# Shaping a minibinder against a bacterial GAF domain

The target is a bacterial GAF domain-containing protein. The site in question combines strands, loops and helices, with both hydrophobic and acidic side chains.

Target sequence: MGIGERLDLVRADFARAEGRQPDGIVLLDRSGLIELMDAGATRILDLDPRRELGNAWGDREFDGVHLVIGEGAVAIYEFGVISVEPMIERRPTMNVLEELLRLDSLEDVMTWLGDYFDDQSDGFRGAIALRDEESMVLWAAWPLDQGILMPLRFSVTESRAYRTGQRSYGREFELVSGDDVTVVPVVVDGSVMGLVAWEGSQGAVEEFLPHFGMVLGRFME

The starting binder, 90 residues long: MSLLERFRRSLEEALKKYGGSRFRITVESDNEEAVREVFREVVGEKEVARVEGIISARFEKDGYRISVILKRSKKGKMQMRMIMVPKKKR

Predicted complex (target, then binder):
């Protein structure tokens, strides 16, 4: 009847009852006094076991956790998971199409585009809108909070590029400060499903554009 | 400690550990409002886009290009993904 055996049994019981392993366990004696705090409980509750052993559990409350009080034990379940990961930099020799083909979602595409354009040396100013029925919705912009080249939402008919199905030059939206703006429709299966706009001459955009319709076709609709 | 307070600590630690490199922070929880609270803290008053159930923002702050996405995962949990990319001097 070792305390370690009791801890293992308690973990199994809570896992069965709750459908998930507890992130931490506190064992209580018959009087409700703390008998053991496991490593998870110590970390999550930010308590020192040497100071807490023998103290009453009482009616303690902790933010960010769900506490399940059982017979002689408290199970701790953290709200949410936070993970932090370093990211591998884009390899300069891999071509754009190969990189795009490895992406699994629209959010990965947006992240990739941000990295791709940020890696370019000339400070990309641009925006991408995606179609939502009769409207276009701004999906991404660089910078979003400065110099937006498109409205957040607009009727598709407000865009010359949409109406013509062709590349449009010059001021198309009032948010652009200069005349050096290019807007290109992105066609998927014969329909304009997006618009890409940028200011100035942007080699990175021209390298990306031939593949973007195919990329959108993988994830839209 | 709240999910937001845990996020703030994690971000501070990540900036110390990975400063000068790209990194990603993912926040996921069954408690949808807790994740939305973190998202609002990150995005602040900046404009967001919504397409296909994804809420997103991209902006610059404190020498980083930040990309943030809020969506519901396949498991039904609310998830925020934040990519931090140091800006290169130009």
């Amino acid at each position: 009847m070792g305390i370690g055996e009791r801890l293992d049994l308690v973990r199994a019981d809570f896992a069965r009852a709750e459908g998930r392993q507890p992130d931490g366990i506190v064992l209580l004696d018959r009087s409700g006094l703390i008998e053991l705090m496991d490593a998870g409980a110590t970390r999550i509750l930010d308590l020192d076991p040497r100071r807490e052993l023998g103290n009453a559990w009482g009616d303690r409350e902790f933010d960010g956790v769900h506490l399940v009080i059982g017979e002689g034990a408290v199970a701790i379940y953290e709200f949410g998971v936070i993970s932090v990961e370093p990211m591998i930099e884009r390899r300069p020799t891999m071509n754009v199409l190969e990189e795009l083909l490895r992406l699994d979602s629209l959010e990965d595409v947006m992240t990739w585009l941000g990295d791709y354009f940020d890696d370019q040396s000339d400070g990309f100013r641009g925006a991408i809108a995606l179609r939502d029925e009769e409207s276009m919705v701004l999906w991404a912009a660089w910078p979003l909070d400065q110099g937006i080249l498109m409205p957040l939402r607009f009727s598709v008919t407000e865009s010359r590029a949409y109406r013509t199905g062709q590349r449009s030059y010059g001021r198309e939206f009032e948010l652009v400060s200069g005349d050096d703006v290019t807007v290109v429709p992105v066609v998927v299966d014969g329909s304009v499903m997006g618009l890409v706009a940028w200011e100035g001459s942007q080699g990175a955009v021209e390298e990306f554009l031939p593949h973007f319709g195919m990329v959108l076709g993988r994830f839209m609709e | 400690m709240s999910l937001l307070e845990r996020f703030r600590r994690s971000l501070e630690e990540a900036l110390k550990k990975y400063g000068g490199s790209r990194f990603r922070i993912t926040v996921e929880s069954d408690n949808e409002e807790a994740v939305r609270e973190v998202f609002r803290e990150v995005v602040g008053e900046k404009e967001v886009a919504r397409v296909e159930g994804i809420i997103s923002a991209r902006f610059e702050k404190d020498g980083y290009r930040i990309s943030v996405i809020l969506k519901r995962s396949k498991k039904g949990k609310m998830q925020m993904r934040m990519i931090m990319v140091p800006k290169k001097k130009r």

Every structure and outcome here is computed, and none has been confirmed by experiment. Each variant is made from the best design so far, the current lead, and compared with it.

## 1. A14L+R90Y

Binder Ala14 sits in the first helix and Arg90 at the chain's end. The starting design has no reliable placement on the target, so neither has known partners. Would A14L+R90Y be expected to outcompete it?

No, it would plausibly lose. The variant also lacks a dependable pose, so contacts cannot explain why.

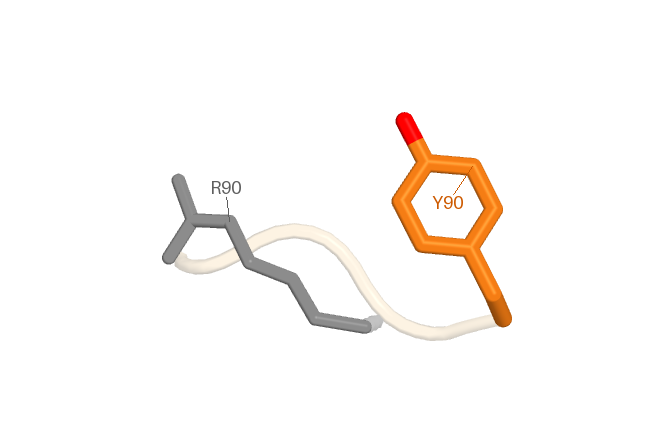
R90Y, with the old binder overlaid on the new pose and no target residue near enough to draw; close-ups show old side chains in gray, new ones in orange and target residues in blue. Here and below, any dashes link polar atoms that lie close in one sampled model; the text follows the consensus of the predictions, so the two can differ.

## 2. R6L+A14D

Binder Arg6 and Ala14 share the first helix, with no assignable contacts. Would you call R6L+A14D a stronger or weaker predicted binder?

Weaker. It removes a positive charge and adds a negative one, which may suit an acidic target poorly, but the placement remains too uncertain to tell.

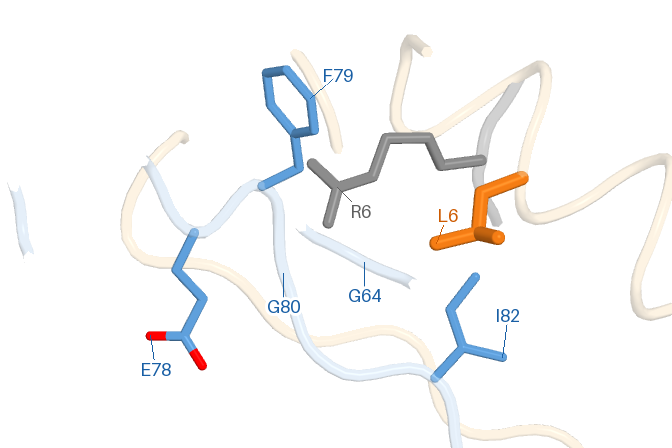
R6L beside target Gly64, Glu78, Phe79, Gly80 and Ile82.

## 3. F7M+K87R

Binder Phe7, in the first helix, and Lys87, in the tail, likewise have no established partners. Does F7M+K87R sacrifice predicted binding strength?

No, it is roughly preserved. These conservative mutations leave the pose unresolved, and the starting design stays the lead.

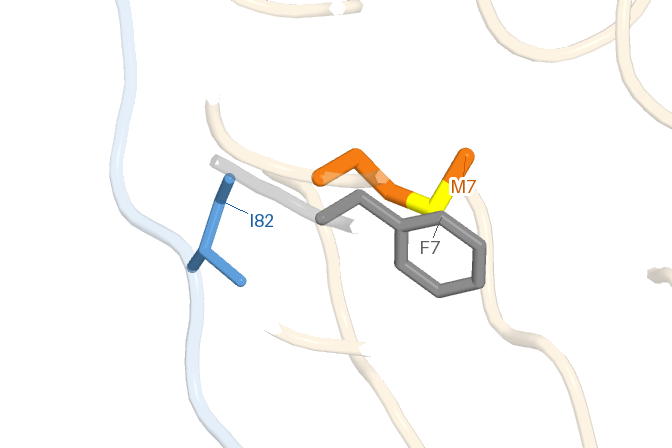
F7M beside target Ile82.

## 4. E47R+S67I

Binder Glu47 lies in a loop and Ser67 in the fourth strand, again without defined contacts. How does predicted affinity change with E47R+S67I?

It rises sharply, and a credible pose appears. Arg47 hydrogen-bonds to the backbone of target Leu138 and rests against Leu138 and Leu152, while Ile67 meets target Met110 and Thr111. A long hydrogen-bond donor and a new hydrophobic surface may anchor separate patches, though their shares are unknown. Both mutations carry forward.

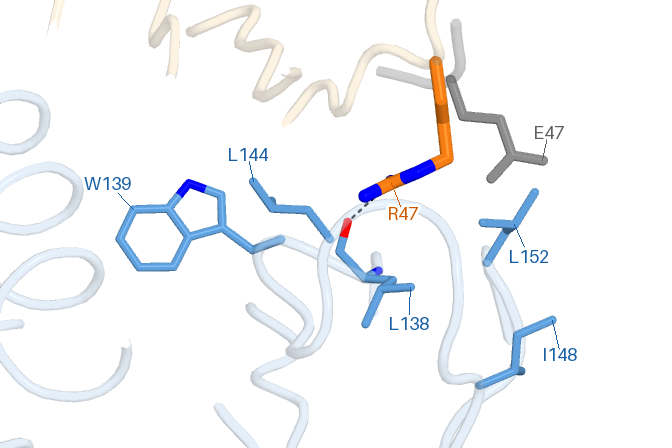
E47R among target Leu138, Trp139, Leu144, Ile148 and Leu152.

## 5. F7L+R58K

Binder Phe7 only grazes target Ile82, while Arg58, in the third strand, leans on target Met110 and Leu144. What does F7L+R58K do to predicted affinity?

It lowers it greatly. Leu7 still grazes Ile82, and Lys58 keeps its partners and adds target Ala140. Elsewhere, binder Lys71 and Ile83 gain contacts, but Arg47 loses its backbone hydrogen bond, Glu60 leaves target Leu144 and Ile67 leaves target Thr111. The binder may have shifted, and either mutation could be responsible.

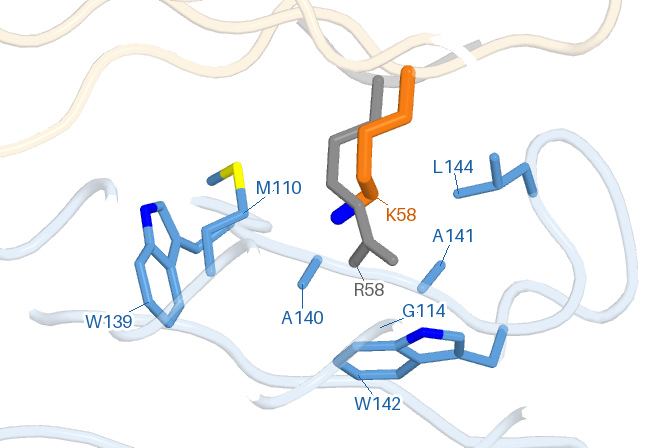
R58K with target Met110, Gly114, Trp139, Ala140, Ala141, Trp142 and Leu144.

## 6. E52R+R81N

Binder Glu52, in a loop, skims target Arg131, Asp132, Met220 and Glu221. Binder Arg81, in the fifth strand, forms a salt bridge with target Glu107. Would E52R+R81N be expected to outcompete the current lead?

Yes, plausibly it would. Arg52 lies against target Asp132 and makes a backbone hydrogen bond to it, Asn81 hydrogen-bonds to Glu107, and binder Ile54 gains target Met220. Removing a negative charge near acidic residues may help, as may the shorter side chain at 81. This pair joins the lead.

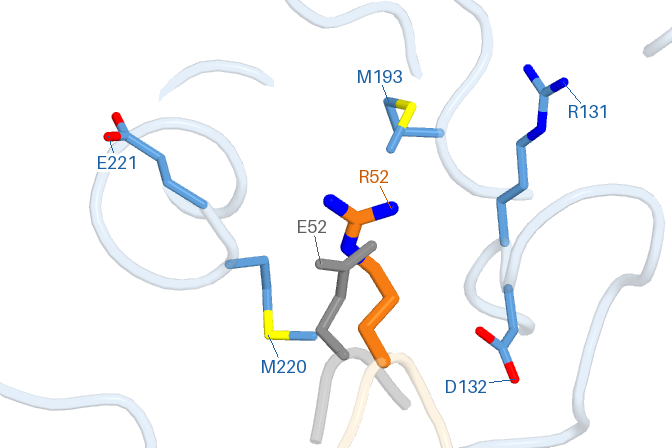
E52R near target Arg131, Asp132, Met193, Met220 and Glu221.

## 7. R47E+V51S

Binder Arg47 holds the backbone of target Leu138 and touches Leu152. Binder Val51, in the second strand, nestles against target Leu130 and Val137. Is R47E+V51S predicted to bind more strongly or more weakly?

Much more weakly, with no trustworthy pose left. Glutamate cannot donate arginine's hydrogen bond, and serine offers little to a hydrophobic patch, so either loss could matter.

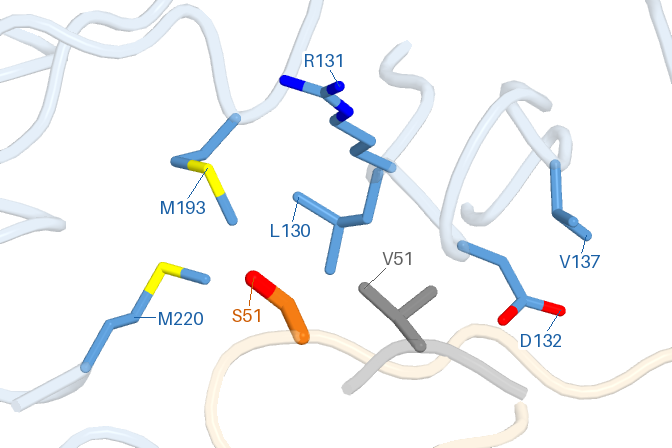
V51S among target Leu130, Arg131, Asp132, Val137, Met193 and Met220.

## 8. N81Y

Binder Asn81 touches and hydrogen-bonds to target Glu107. Does N81Y give up any predicted strength?

Yes, it does. Tyr81 keeps both interactions, but binder Arg52 loses its backbone bond to target Asp132 and takes over from Ile54 against target Met220. The bulky ring may nudge the binder enough to disturb that other patch.

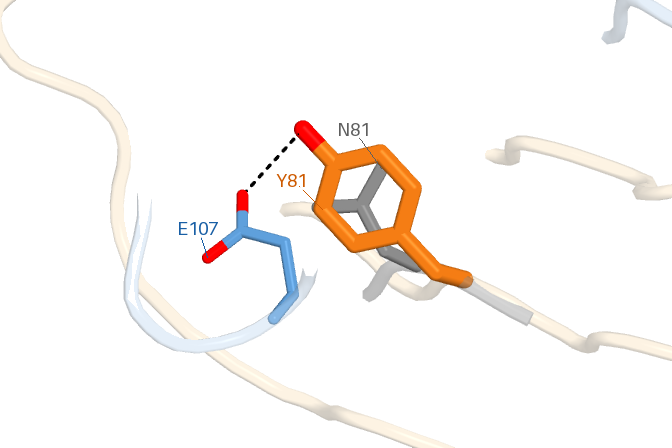
N81Y beside target Glu107.

## 9. R24E+S29R

Both positions lie in the binder's first strand. Arg24 pairs backbone to backbone with target Glu85 and touches Met87, while Ser29 hydrogen-bonds to the backbone of target Phe79. What happens to predicted affinity with R24E+S29R?

It falls steeply, and the binder no longer settles into a reliable position. Glu24 may be repelled by target Glu85, or Arg29 may be too large for serine's place.

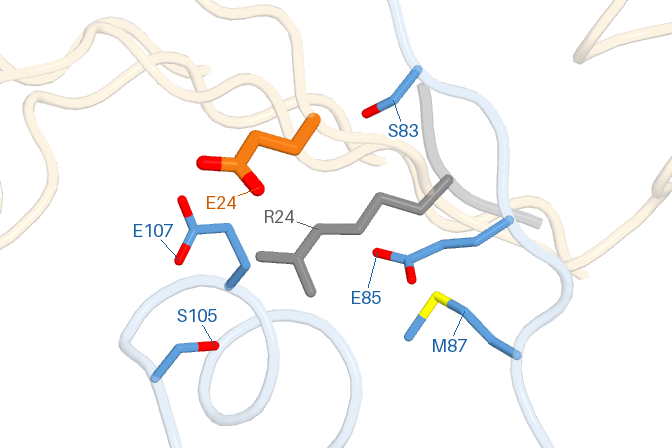
R24E, overlaid on the earlier design's pose, with target Ser83, Glu85, Met87, Ser105 and Glu107.

## 10. I83F

Binder Ile83, in the fifth strand, sits against target Met87 and Glu107. What does I83F do to modelled affinity?

It lowers it. Phe83 keeps the same partners, but binder Arg52 loses its backbone bond to target Asp132 and replaces Ile54 at target Met220, while binder Ile69 leaves target Leu106. The resemblance to N81Y suggests that extra bulk here also unsettles the fit.

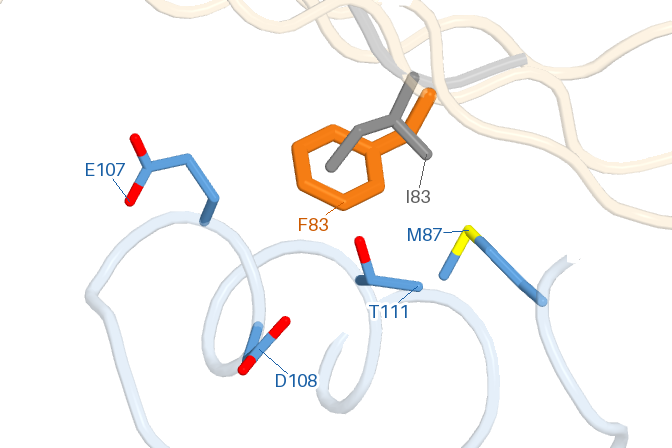
I83F among target Met87, Glu107, Asp108 and Thr111.

## 11. N81R

Binder Asn81 hydrogen-bonds to target Glu107, where the starting sequence had arginine. Would N81R be expected to beat the current lead?

No, it would plausibly lose. The salt bridge to Glu107 returns, yet binder Arg52 loses its backbone bond to target Asp132. This single reversal shows that asparagine itself is favored in this setting, probably because compactness matters more here than charge pairing.

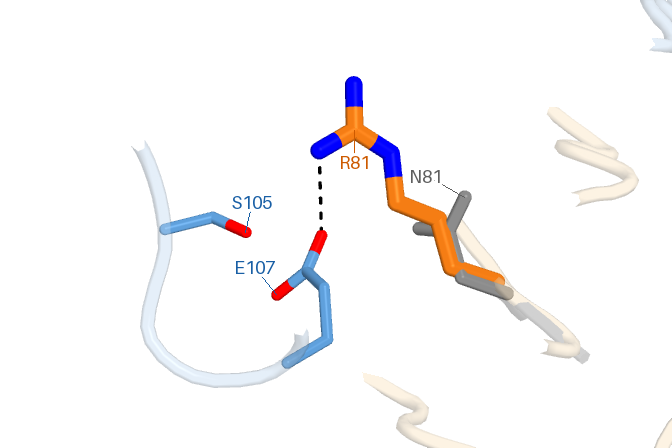
N81R beside target Ser105 and Glu107.

## 12. I69V

Binder Ile69, in the fourth strand, presses on target Leu106, Glu107 and Met110. Would you expect I69V to make a stronger or weaker binder?

Stronger, by prediction. Val69 retains only Glu107, but binder Val51 reaches target Met220, Ile67 reaches target Glu107, and Arg52 hydrogen-bonds to the backbone of target Arg131. Trimming a methyl group seems to let the sheet seat better. I69V enters the lead.

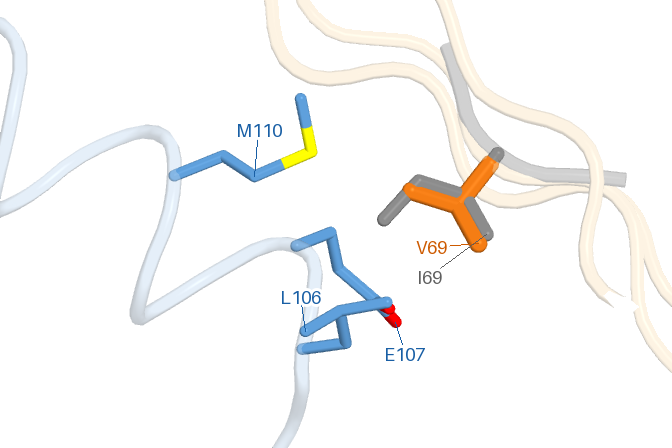
I69V against target Leu106, Glu107 and Met110.

## 13. R6Y+R22H

Binder Arg6 forms a salt bridge with target Glu78 and hydrogen-bonds to the backbones of Phe79 and Gly80. Binder Arg22, in a loop, pairs with the backbone of target Met87, touches Glu89 and forms a salt bridge with Asp115. Does R6Y+R22H sacrifice predicted strength?

Yes, a great deal. Tyr6 rests on target Phe79 and Ile82, and His22 keeps Met87, but the salt bridges and Arg6's hydrogen bonds vanish. Binder Met1, Ala49 and Ile67 also lose contacts. The new packing apparently cannot replace the arginines' polar interactions.

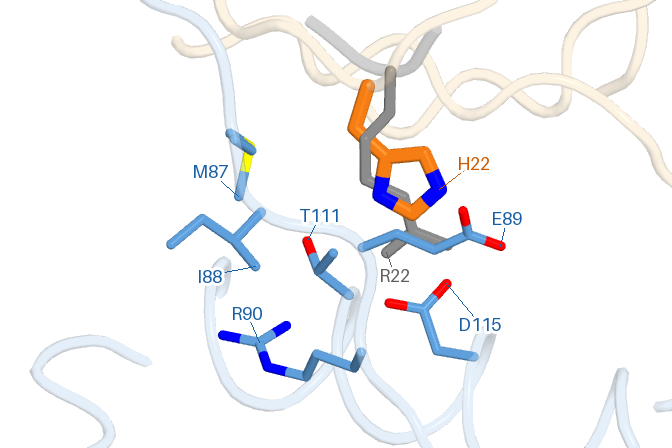
R22H with target Met87, Ile88, Glu89, Arg90, Thr111 and Asp115.

## 14. N81H+V85R

In the binder's fifth strand, Asn81 bonds to target Glu107, and Val85 just brushes target Thr111 and Asp115. Which way does predicted affinity move with N81H+V85R?

It falls. Arg85 forms salt bridges with target Asp115 and Asp119, but His81 has no lasting contact, and binder Arg6, Arg22 and Ile67 lose some packing. Losing Asn81 may outweigh the new charge pairs, although Arg85 could itself be disruptive.

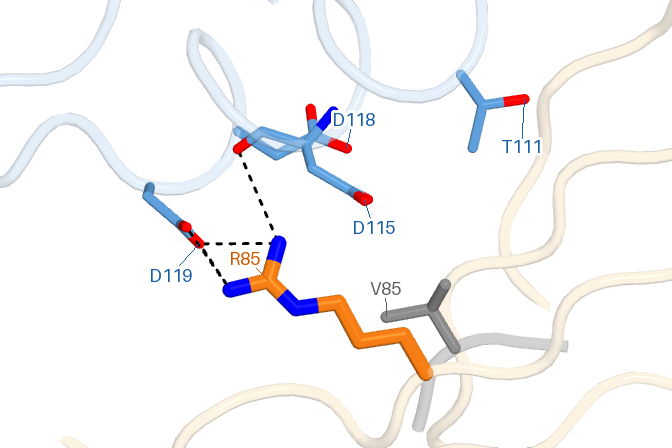
V85R facing target Thr111, Asp115, Asp118 and Asp119.

## 15. R24N+R47V

Binder Arg24 pairs with the backbone of target Glu85, touches Met87 and now forms a salt bridge with Asp108. Binder Arg47 engages target Leu138 and Leu152. What does R24N+R47V do to predicted affinity?

It lowers it drastically. Asn24 keeps the backbone pairing and Met87 but drops the salt bridge. Val47 makes no stable contact, and binder Val51 leaves target Met220. Both replacements probably lack the needed reach and charge, but their effects cannot be separated.

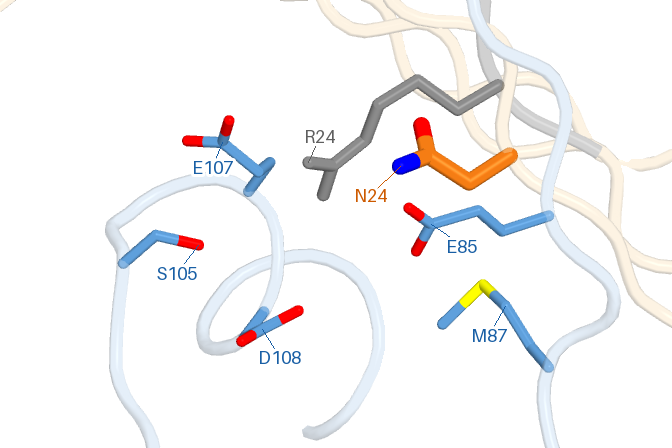
R24N near target Glu85, Met87, Ser105, Glu107 and Asp108.

## 16. Y18F

Binder Tyr18, in the first helix, lies against target Val84 and Pro86. Would Y18F be expected to outcompete the current lead?

Plausibly not; they look evenly matched, and the lead stands. Phe18 keeps both partners, although binder Met1 loses its backbone bond with target Asp63. The ring seems to do the work, with little help from the hydroxyl.

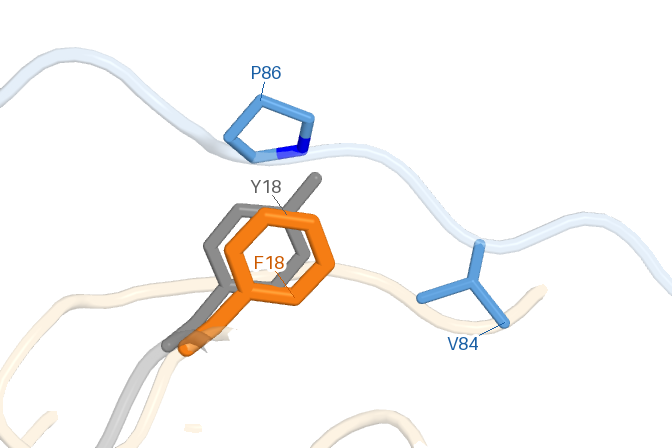
Y18F against target Val84 and Pro86.

## 17. R50A

Binder Arg50, in the second strand, has only glancing contact with target Asp132, Val137 and Arg153. Is R50A a stronger or weaker predicted binder?

Neither; it is comparable, so the lead is unchanged. Ala50 is just as peripheral, suggesting that this arginine contributes little to the interface.

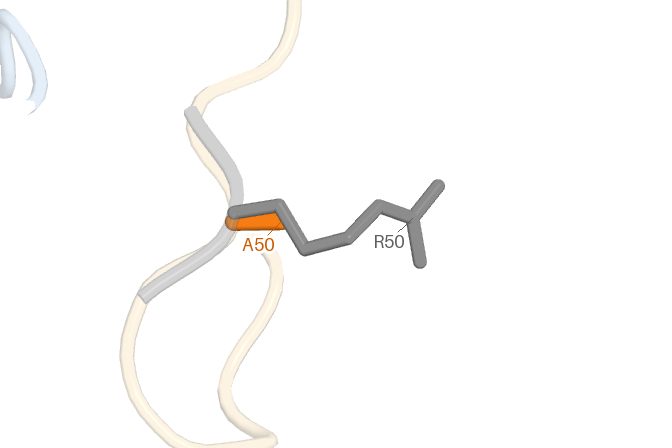
R50A, with no target residue near enough to draw.

## 18. T26M+A57F

Binder Thr26, in the first strand, pairs with the backbone of target Ser83. Binder Ala57, in the third, scarcely reaches target Met110. Does T26M+A57F cost predicted binding strength?

Yes, heavily. Met26 keeps the pairing, but Phe57 finds no steady partner. Binder Arg24 and Arg65 gain contacts, while Arg47 loses target Leu138 and Leu152, and Ala49 loses target Trp139. Added bulk may distort the binder's sheet, though which mutation does so is unclear.

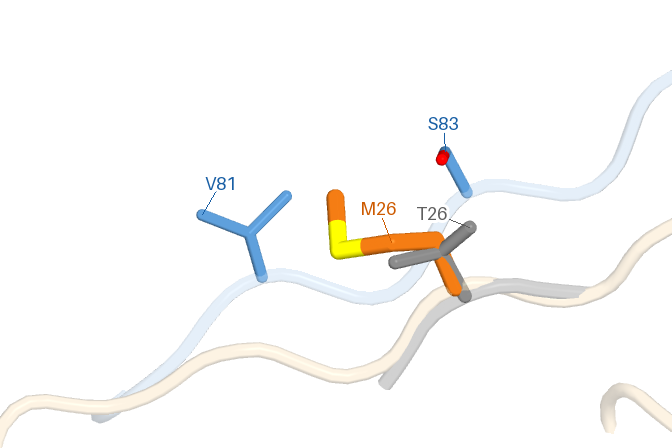
T26M beside target Val81 and Ser83.

## What this target wants

The best design is the twelfth variant, carrying E47R+E52R+S67I+I69V+R81N. It is predicted to bind far better than the start, with a confidently modelled interface.

Final sequence: MSLLERFRRSLEEALKKYGGSRFRITVESDNEEAVREVFREVVGEKRVARVRGIISARFEKDGYRIIVVLKRSKKGKMQMNMIMVPKKKR

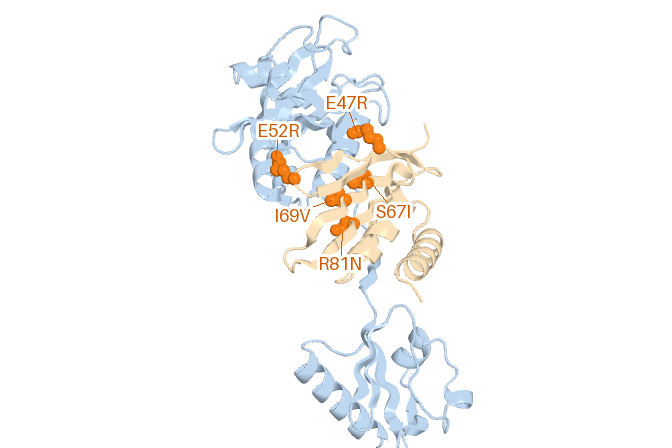
The final complex, with the target in pale blue, the binder in pale orange and side chains that differ from the start as orange spheres.

The predictions favor a binder that extends the target's sheet, with binder residues 22, 24, 26 and 28 pairing with the backbones of target Met87, Glu85, Ser83 and Val81. Hydrophobic side chains at binder 3, 18, 25 and 27 cover target Ile82, Val84 and Pro86, and either tyrosine or phenylalanine serves at 18.

They favor arginines at binder 6, 22 and 24, facing target Glu78, Asp115 and Asp108, and at 47 and 52, near the backbones of target Leu138 and Arg131. Binder Val51 and Ile54 supply hydrophobic contact around target Met220, and Arg58 lies across target Met110, Trp142 and Leu144. Those tested were changed only in pairs, so their individual worth is inferred. Arginine at binder 50 appears dispensable.

Against the target helix bearing Glu107, Met110 and Thr111, the predictions favor modest side chains: Ile67, Val69, Asn81 and Ile83 on the binder. They disfavor aromatic bulk at 81 or 83, removing the anchoring arginines, and adding a salt bridge at the expense of the surrounding fit.